# Nanobody Recognition of a SnoaL-like Polyketide Cyclase

The target is a SnoaL-like polyketide cyclase from Bacteroidota.

Target sequence: MSNKRELDNLSPVEKVLHFWNNVWSPPYNLDLIDELMVEDFIITNSGKDIIGRDNFKAWVAGFLKTVTDSKLENLEIFESKDGTRVVSRWKFTGYHNGMFGITPNGKPIELTGTAIWEIRDNKLAHNWVERSAFEVYKQLI

Starting nanobody, numbered sequentially: QVQLVESGGGLVQAGGSLRLSCAASGFTGRITNMAWYRQAPGKEREWVAAIAVIFGSTKYADSVKGRFTISRDNAKNTVYLQMNSLKPEDTAVYYCYVNDIKEYWGQGTQVTVSA

Backbone model:
């Protein structure tokens, strides 16, 4: 009851911050994806789409298993004047536990990203993201 | 100005209990989560417990699960860590942590558990 009212009152930036800070850092609450995103949510990661909120949730769960003790730090975040876009720069850290299909070795990792979020129907609807995945991959091989 | 103020640390015998508090002030938006970390002498800072502020979900490091409870005062930006069945290995400086737009750390409160 109170959670829905508080969610409805979150600004576009606050919605994105709740996602980043609770899903990609402790407590790793993946159920927030169900609360914050539209059912037909899309993430476009380096030009490749994952379509559907449930497919996205499964992808996040899988990715988080590949990095231990992970957390996300927000570097910069702001919204468009009309509130339909949020720009987010972030840094994700932890220890390698299977990233990119590479044998786990516990190496510390630092993955950076820049994302644009779409807000639709007072929820997150699309995320376009570019990440420093190649640089991290090179460091792990 | 952002402030995180811890309190409640001290000296306690093994098997005892302590309750830590962290009051958060100076934030311009709603805090998304609050957490506790600890750092023992000669070790890296480690995560202990976290709470998602709006959703109330909690998570604990394996080393404290079942002994520590994180909770929040809904009327205040205050988080608590109830530490029960304390062990000497729980001895550390305990830090309050908020990840909002940026990372914020408290100054820490010392917990010492004697045998």
């Amino acid at each position: 009851m109170s959670n829905k009212r508080e969610l409805d009152n979150l600004s576009p930036v606050e919605k994105v911050l709740h996602f980043w800070n609770n899903v990609w850092s402790p407590p790793y609450n993946l159920d927030l994806i169900d609360e914050l995103m539209v059912e037909d949510f899309i993430i476009t990661n380096s030009g490749k789409d994952i379509i559907g909120r449930d497919n996205f949730k499964a992808w996040v769960a899988g990715f988080l298993k590949t990095v231990t003790d992970s957390k996300l730090e927000n570097l910069e975040i702001f919204e468009s004047k009309d509130g339909t876009r949020v720009v987010s720069r972030w840094k994700f850290t932890g220890y390698h536990n299977g990233m990119f299909g590479i044998t786990p070795n516990g190496k510390p990792i630092e993955l950076t990203g820049t994302a644009i979020w779409e807000i639709r129907d007072n929820k997150l609807a699309h995320n376009w993201v570019e990440r420093s995945a190649f640089e991290v991959y090179k460091q792990l091989i | 100005q952002v402030q995180l103020v811890e309190s409640g640390g001290g000296l306690v015998q093994a098997g005892g209990s302590l309750r830590l508090s962290c009051a958060a002030s100076g934030f311009t938006g709603r805090i998304t989560n609050m957490a506790w970390y600890r750092q023992a002498p000669g070790k890296e800072r480690e995560w202990v417990a976290a709470i998602a502020v709006i959703f109330g979900s909690t998570k604990y490091a394996d080393s404290v699960k079942g002994r520590f409870t994180i909770s929040r005062d809904n009327a205040k930006n205050t988080v608590y860590l109830q530490m029960n069945s304390l062990k000497p290995e729980d001895t550390a400086v305990y830090y309050c942590y908020v990840n909002d737009i940026k990372e914020y750390w408290g100054q820490g409160t010392q917990v010492t558990v004697s045998a």

All structures and binding effects here are computed, and they await experimental confirmation.

## T32H/A52I

In the model, T32H/A52I seems to diminish affinity. The binder's Thr32, in CDR1, lies against the target's helical Leu17, His18 and Asn21, hydrogen-bonding to Asn21 and, through its backbone, to Asn22. Histidine only grazes Glu14 and His18. In CDR2, Ile52 adds target Asn22 and Asn29 to alanine's contact with Pro27, but binder Asn33 and Ser57 lose hydrogen bonds. The larger side chains may disturb a close polar fit.

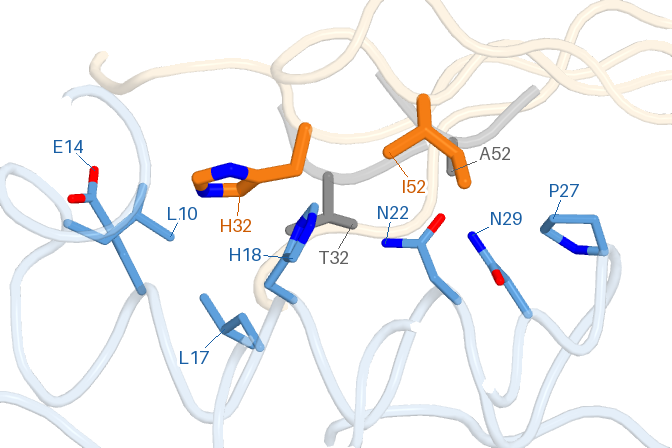
T32H/A52I near target Leu17, His18, Asn22 and Pro27, with old side chains gray, new ones orange and target residues blue. In every panel, a dashed line is a polar contact in that particular model; the text follows the consensus of the predictions, so the two can differ.

## I54E/E103D

Under I54E/E103D, predicted binding is much worse, and no reliable pose emerges. In the parent sequence, CDR2's Ile54 rests against target Glu6 and His18, while CDR3's Glu103 forms a salt bridge with target Lys71. A glutamate at 54 could repel Glu6, and the shorter aspartate might struggle to reach Lys71. Either could be responsible.

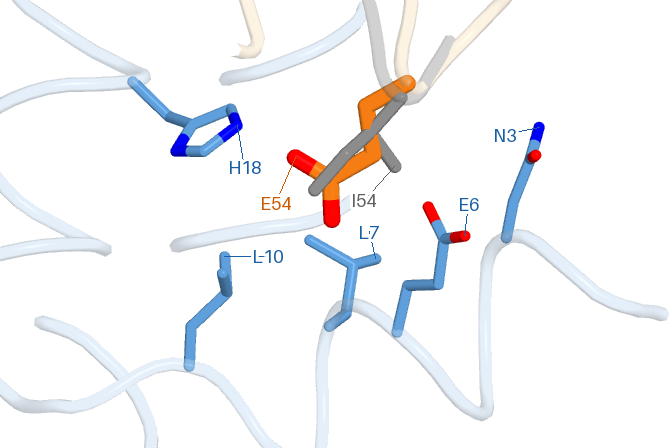
I54E laid onto the parent pose, near target Glu6, Leu10 and His18.

## F55L/I101V

The F55L/I101V variant's computed affinity probably sinks below that of the parent sequence. CDR2's Phe55 contacts target Leu32 and Glu35, whereas leucine meets Leu7, His18 and Leu32. In CDR3, Ile101 packs against target Ile77, but valine only brushes Leu17 and Asn74. Both changes preserve hydrophobicity while reducing size, which suggests that nonpolar character alone is insufficient.

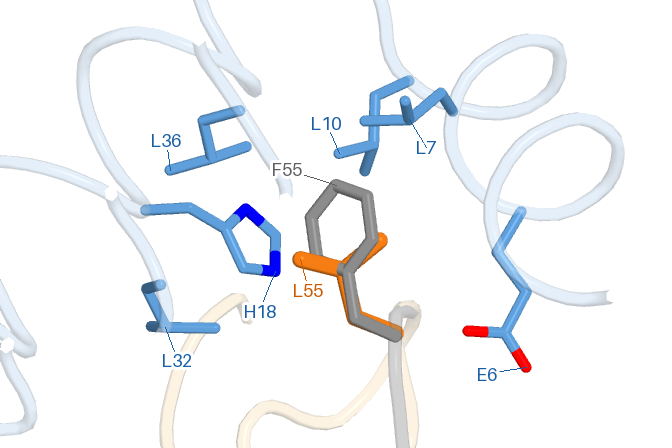
F55L near target Leu7, His18 and Leu32, with the old binder laid onto the new pose.

## I31P

As for I31P, the binder is predicted to bind about as well as before. Isoleucine and proline at this CDR1 position both make only glancing contact with target His18. Binder Asn33 loses its hydrogen bond to the target's Asn21 backbone, apparently at little net cost. The change is not retained.

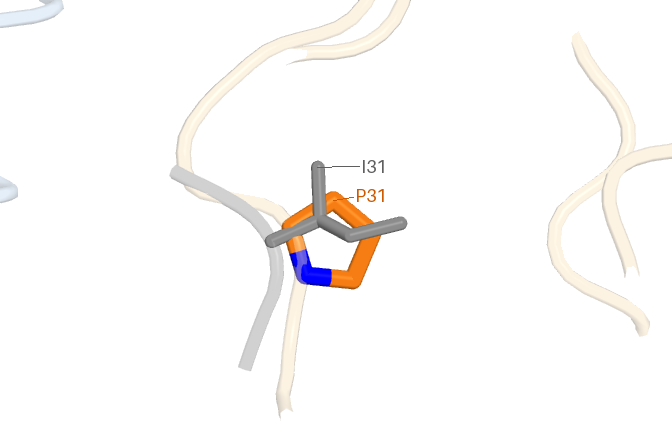
I31P, with no target residue close enough to be drawn.

## N33T/F55K

Variant N33T/F55K is modelled as a severely compromised binder, without a dependable pose. Threonine may not reproduce the hydrogen bond from CDR1's Asn33 to the target's Asn21 backbone. Lysine at 55 could in principle pair with target Glu35, but it replaces an aromatic ring with a charge beside hydrophobic Leu32. The two effects cannot be separated.

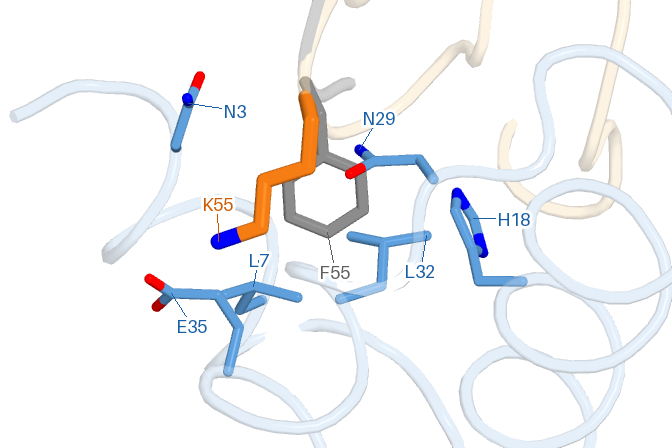
F55K laid onto the parent pose, near target Leu32 and Glu35.

## T32E/F55M

T32E/F55M seems to diminish predicted affinity sharply, leaving the binder's placement uncertain. Glutamate brings length and charge to Thr32's snug site beside target Leu17, not far from acidic Glu14. Methionine offers target Leu32 a flexible chain in place of a flat ring. As with T32H/A52I, losing the compact threonine is a plausible, though not isolated, cause.

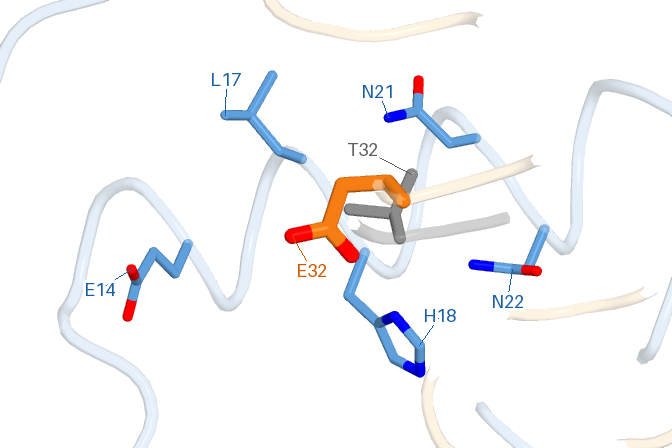
T32E near target Glu14, Leu17, His18, Asn21 and Asn22.

## N33L

Under N33L, modelled binding is far worse, with no convincing pose. Leucine is close to asparagine in size, but its side chain cannot hydrogen-bond to the target's Asn21 backbone. Since I31P loses that bond harmlessly, the larger problem may be placing a nonpolar group against polar target atoms.

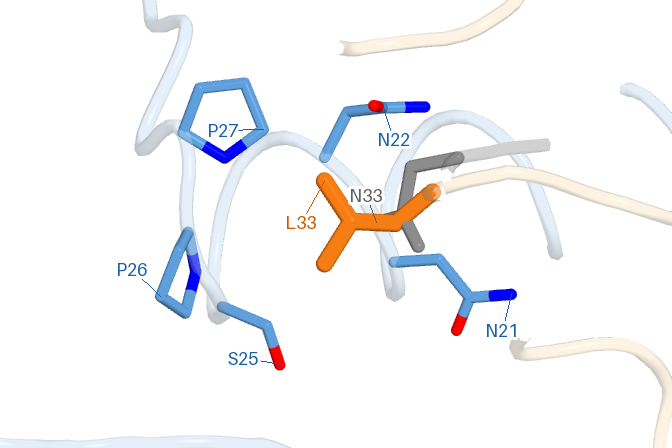
N33L laid onto the parent pose, near target Asn21, Asn22, Ser25 and Pro26.

## A52S/S57G

The A52S/S57G variant's predicted affinity probably rises above that of the parent sequence. In CDR2, Ser52 exchanges alanine's contact with target Pro27 for a hydrogen bond to Asn22. Gly57 gives up serine's hydrogen bond to target Asn29 and only skims the loop there. Meanwhile, the binder's framework Trp47 gains contact with target Tyr28, and Ile101 with Leu17. The pair may let the binder settle more closely, and both changes are carried forward.

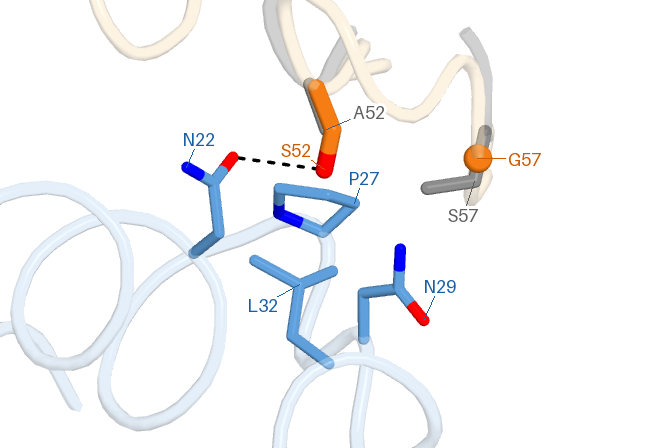
A52S/S57G near target Asn22, Pro27 and Asn29.

## K102R

As for K102R, the binder ends up with better computed binding. Neither lysine nor arginine at this CDR3 position touches the target consistently, so direct contacts do not explain the gain. Neighboring Ile101 acquires a backbone hydrogen bond to target Asn74, while Glu103 comes near the like-charged target Glu73, hinting at a shift of the loop. Arg102 joins the parent sequence.

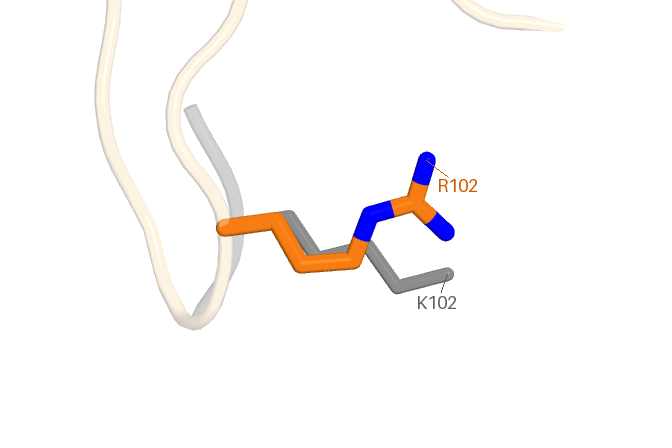
K102R, with no target residue close enough to be drawn.

## I31L/Y97V

Variant I31L/Y97V behaves as a compromised binder in the prediction. Leu31 grazes target His18 just as isoleucine does, while Val97 loses the light contact between CDR3's Tyr97 and target Lys71. Binder Ile54 gains packing and a backbone hydrogen bond with target Asn3, but Ile101 loses its bond to Asn74. Tyrosine may help support CDR3, although its role is not tested alone.

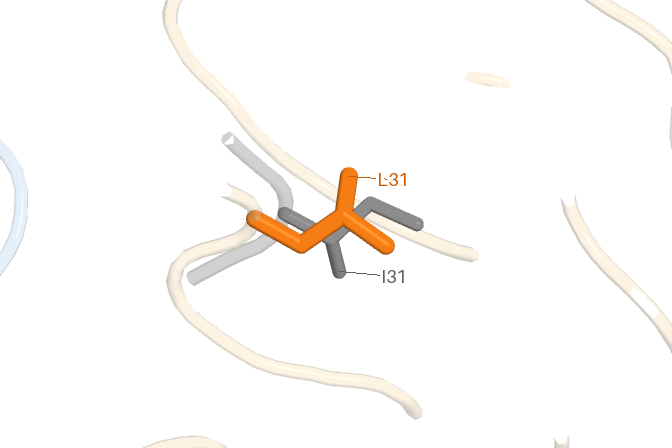
I31L, with no target residue close enough to be drawn.

## E103R

E103R seems to diminish computed affinity greatly, and no credible pose remains. The binder's Glu103 pairs with Lys71 on a target strand, despite the proximity of Glu73. Arginine might complement Glu73, but it would replace the salt bridge with two neighboring positive charges. Lys71 appears to be the more important partner.

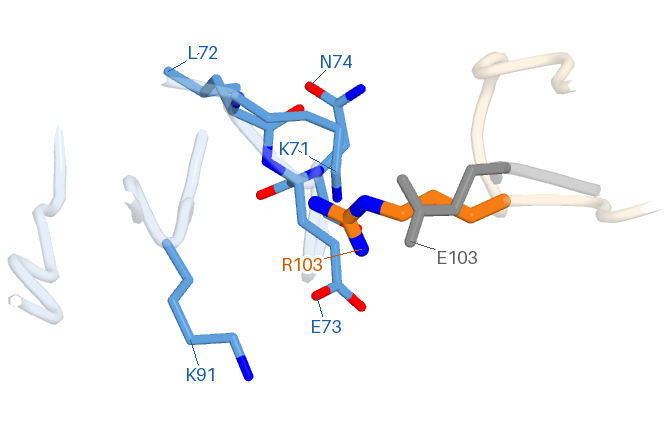
E103R laid onto the parent pose, near target Lys71 and Glu73.

## R30F/G57W

Under R30F/G57W, binding is expected to be much worse, and the model cannot place the binder reliably. Phenylalanine cannot maintain the salt bridge between CDR1's Arg30 and target Glu14. Tryptophan puts the largest side chain where Gly57 passes close to target Pro27 and Asn29. Lost charge pairing, crowding or both could account for the result.

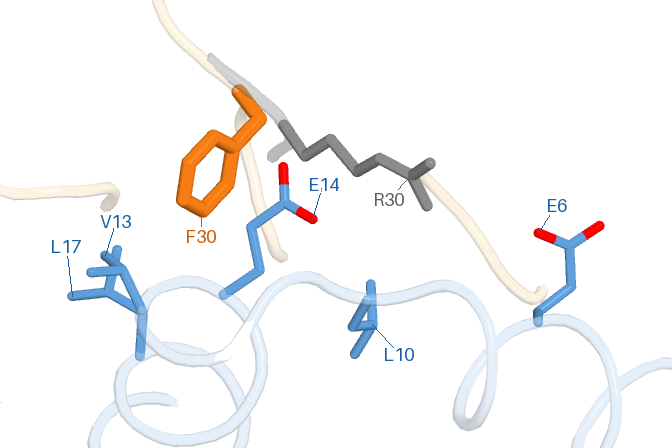
R30F near target Leu10, Glu14 and Leu17.

## N99Q

The N99Q variant's modelled affinity probably rises above that of the parent sequence. In CDR3, glutamine keeps asparagine's contact with target Asn21 and adds a hydrogen bond to the backbone of Leu72. Binder Arg102 also gains one to the target's Asn74 backbone. An extra methylene apparently brings the same amide group within reach of the strand. The change is retained.

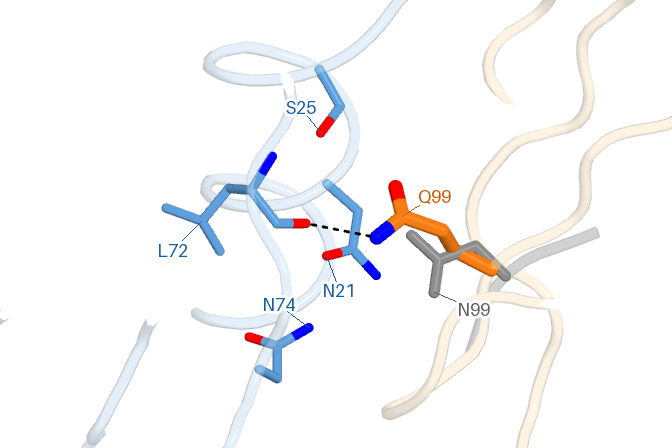
N99Q near target Asn21, Leu72 and Asn74.

## S52Y/I54F

As for S52Y/I54F, the binder ends up with far poorer predicted binding and no well-defined pose. In the parent sequence, Ser52 now hydrogen-bonds to both target Asn22 and Asn29, and Ile54 nestles among Glu6, Leu10, His18 and Leu32. Tyrosine keeps a hydroxyl but holds it much farther from the backbone, and two aromatic rings may overfill these sites.

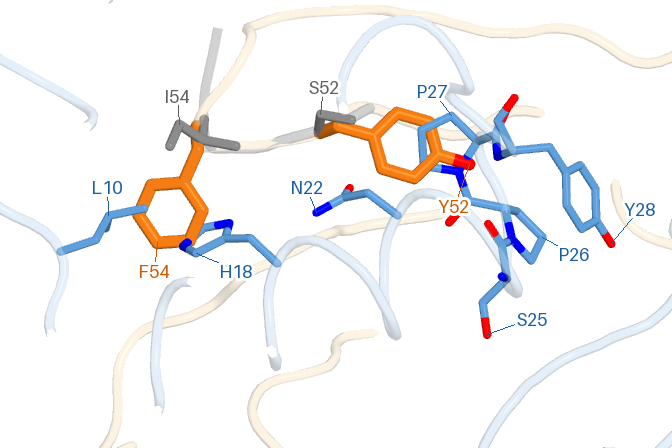
S52Y/I54F laid onto the parent pose, near target Leu10, His18, Asn22 and Pro27.

## E103Q

Variant E103Q is predicted to be a badly compromised binder, again lacking a trustworthy pose. Glutamine nearly matches glutamate's shape and would relieve any repulsion from target Glu73, but it cannot form a salt bridge with Lys71. Together with E103R, this points to the negative charge itself as important.

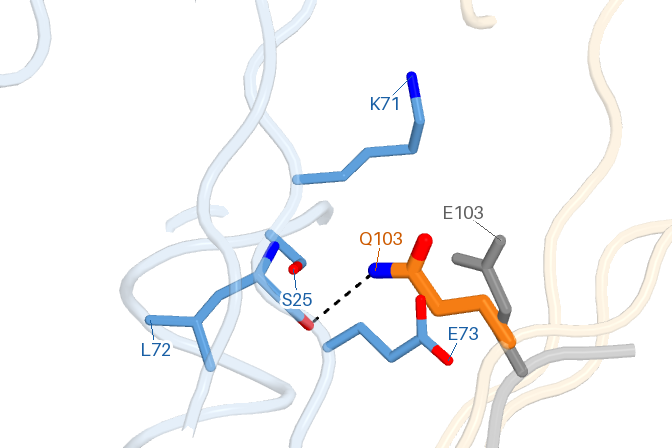
E103Q near target Lys71, Leu72 and Glu73.

## The resulting design

The best design carries A52S/S57G/N99Q/K102R. It is predicted to bind far better than the starting nanobody, with a confidently modelled interface.

Its sequence is: QVQLVESGGGLVQAGGSLRLSCAASGFTGRITNMAWYRQAPGKEREWVAAISVIFGGTKYADSVKGRFTISRDNAKNTVYLQMNSLKPEDTAVYYCYVQDIREYWGQGTQVTVSA

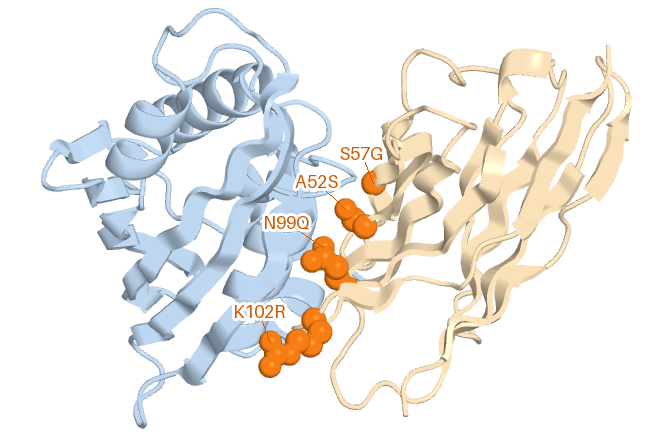
The final complex, with the target pale blue, the binder pale orange and side chains that differ from the start as orange spheres.

## What the target wants from a binder

The predictions favor a polar center around the target's Asn21 and Asn22, served by the binder's compact Thr32, the amide of Asn33, a small hydroxyl at 52 and the backbone of Asp100. Serine at 52 is favored together with glycine at 57. In CDR3, they favor the reach of Gln99 and arginine at 102, both of which hydrogen-bond to the backbone of the target's Leu72–Asn74 strand.

Nonpolar contacts surround this center. The binder's Trp47, Ala50 and Lys59 cover the target's Pro26–Tyr28 loop, branched Ile54 and aromatic Phe55 meet the helices around Leu32, and Ile101 lies against Leu17 and Ile77. Two salt bridges complete the interface: binder Arg30 with target Glu14, and binder Glu103 with target Lys71.

The clearest things to avoid, according to single changes, are neutralizing or reversing the charge at 103 and placing leucine at 33. Paired changes argue more tentatively against bulk at 32, 52 and 57, charge or an aromatic ring at 54, smaller side chains at 97 and 101, and replacing Arg30 or Phe55.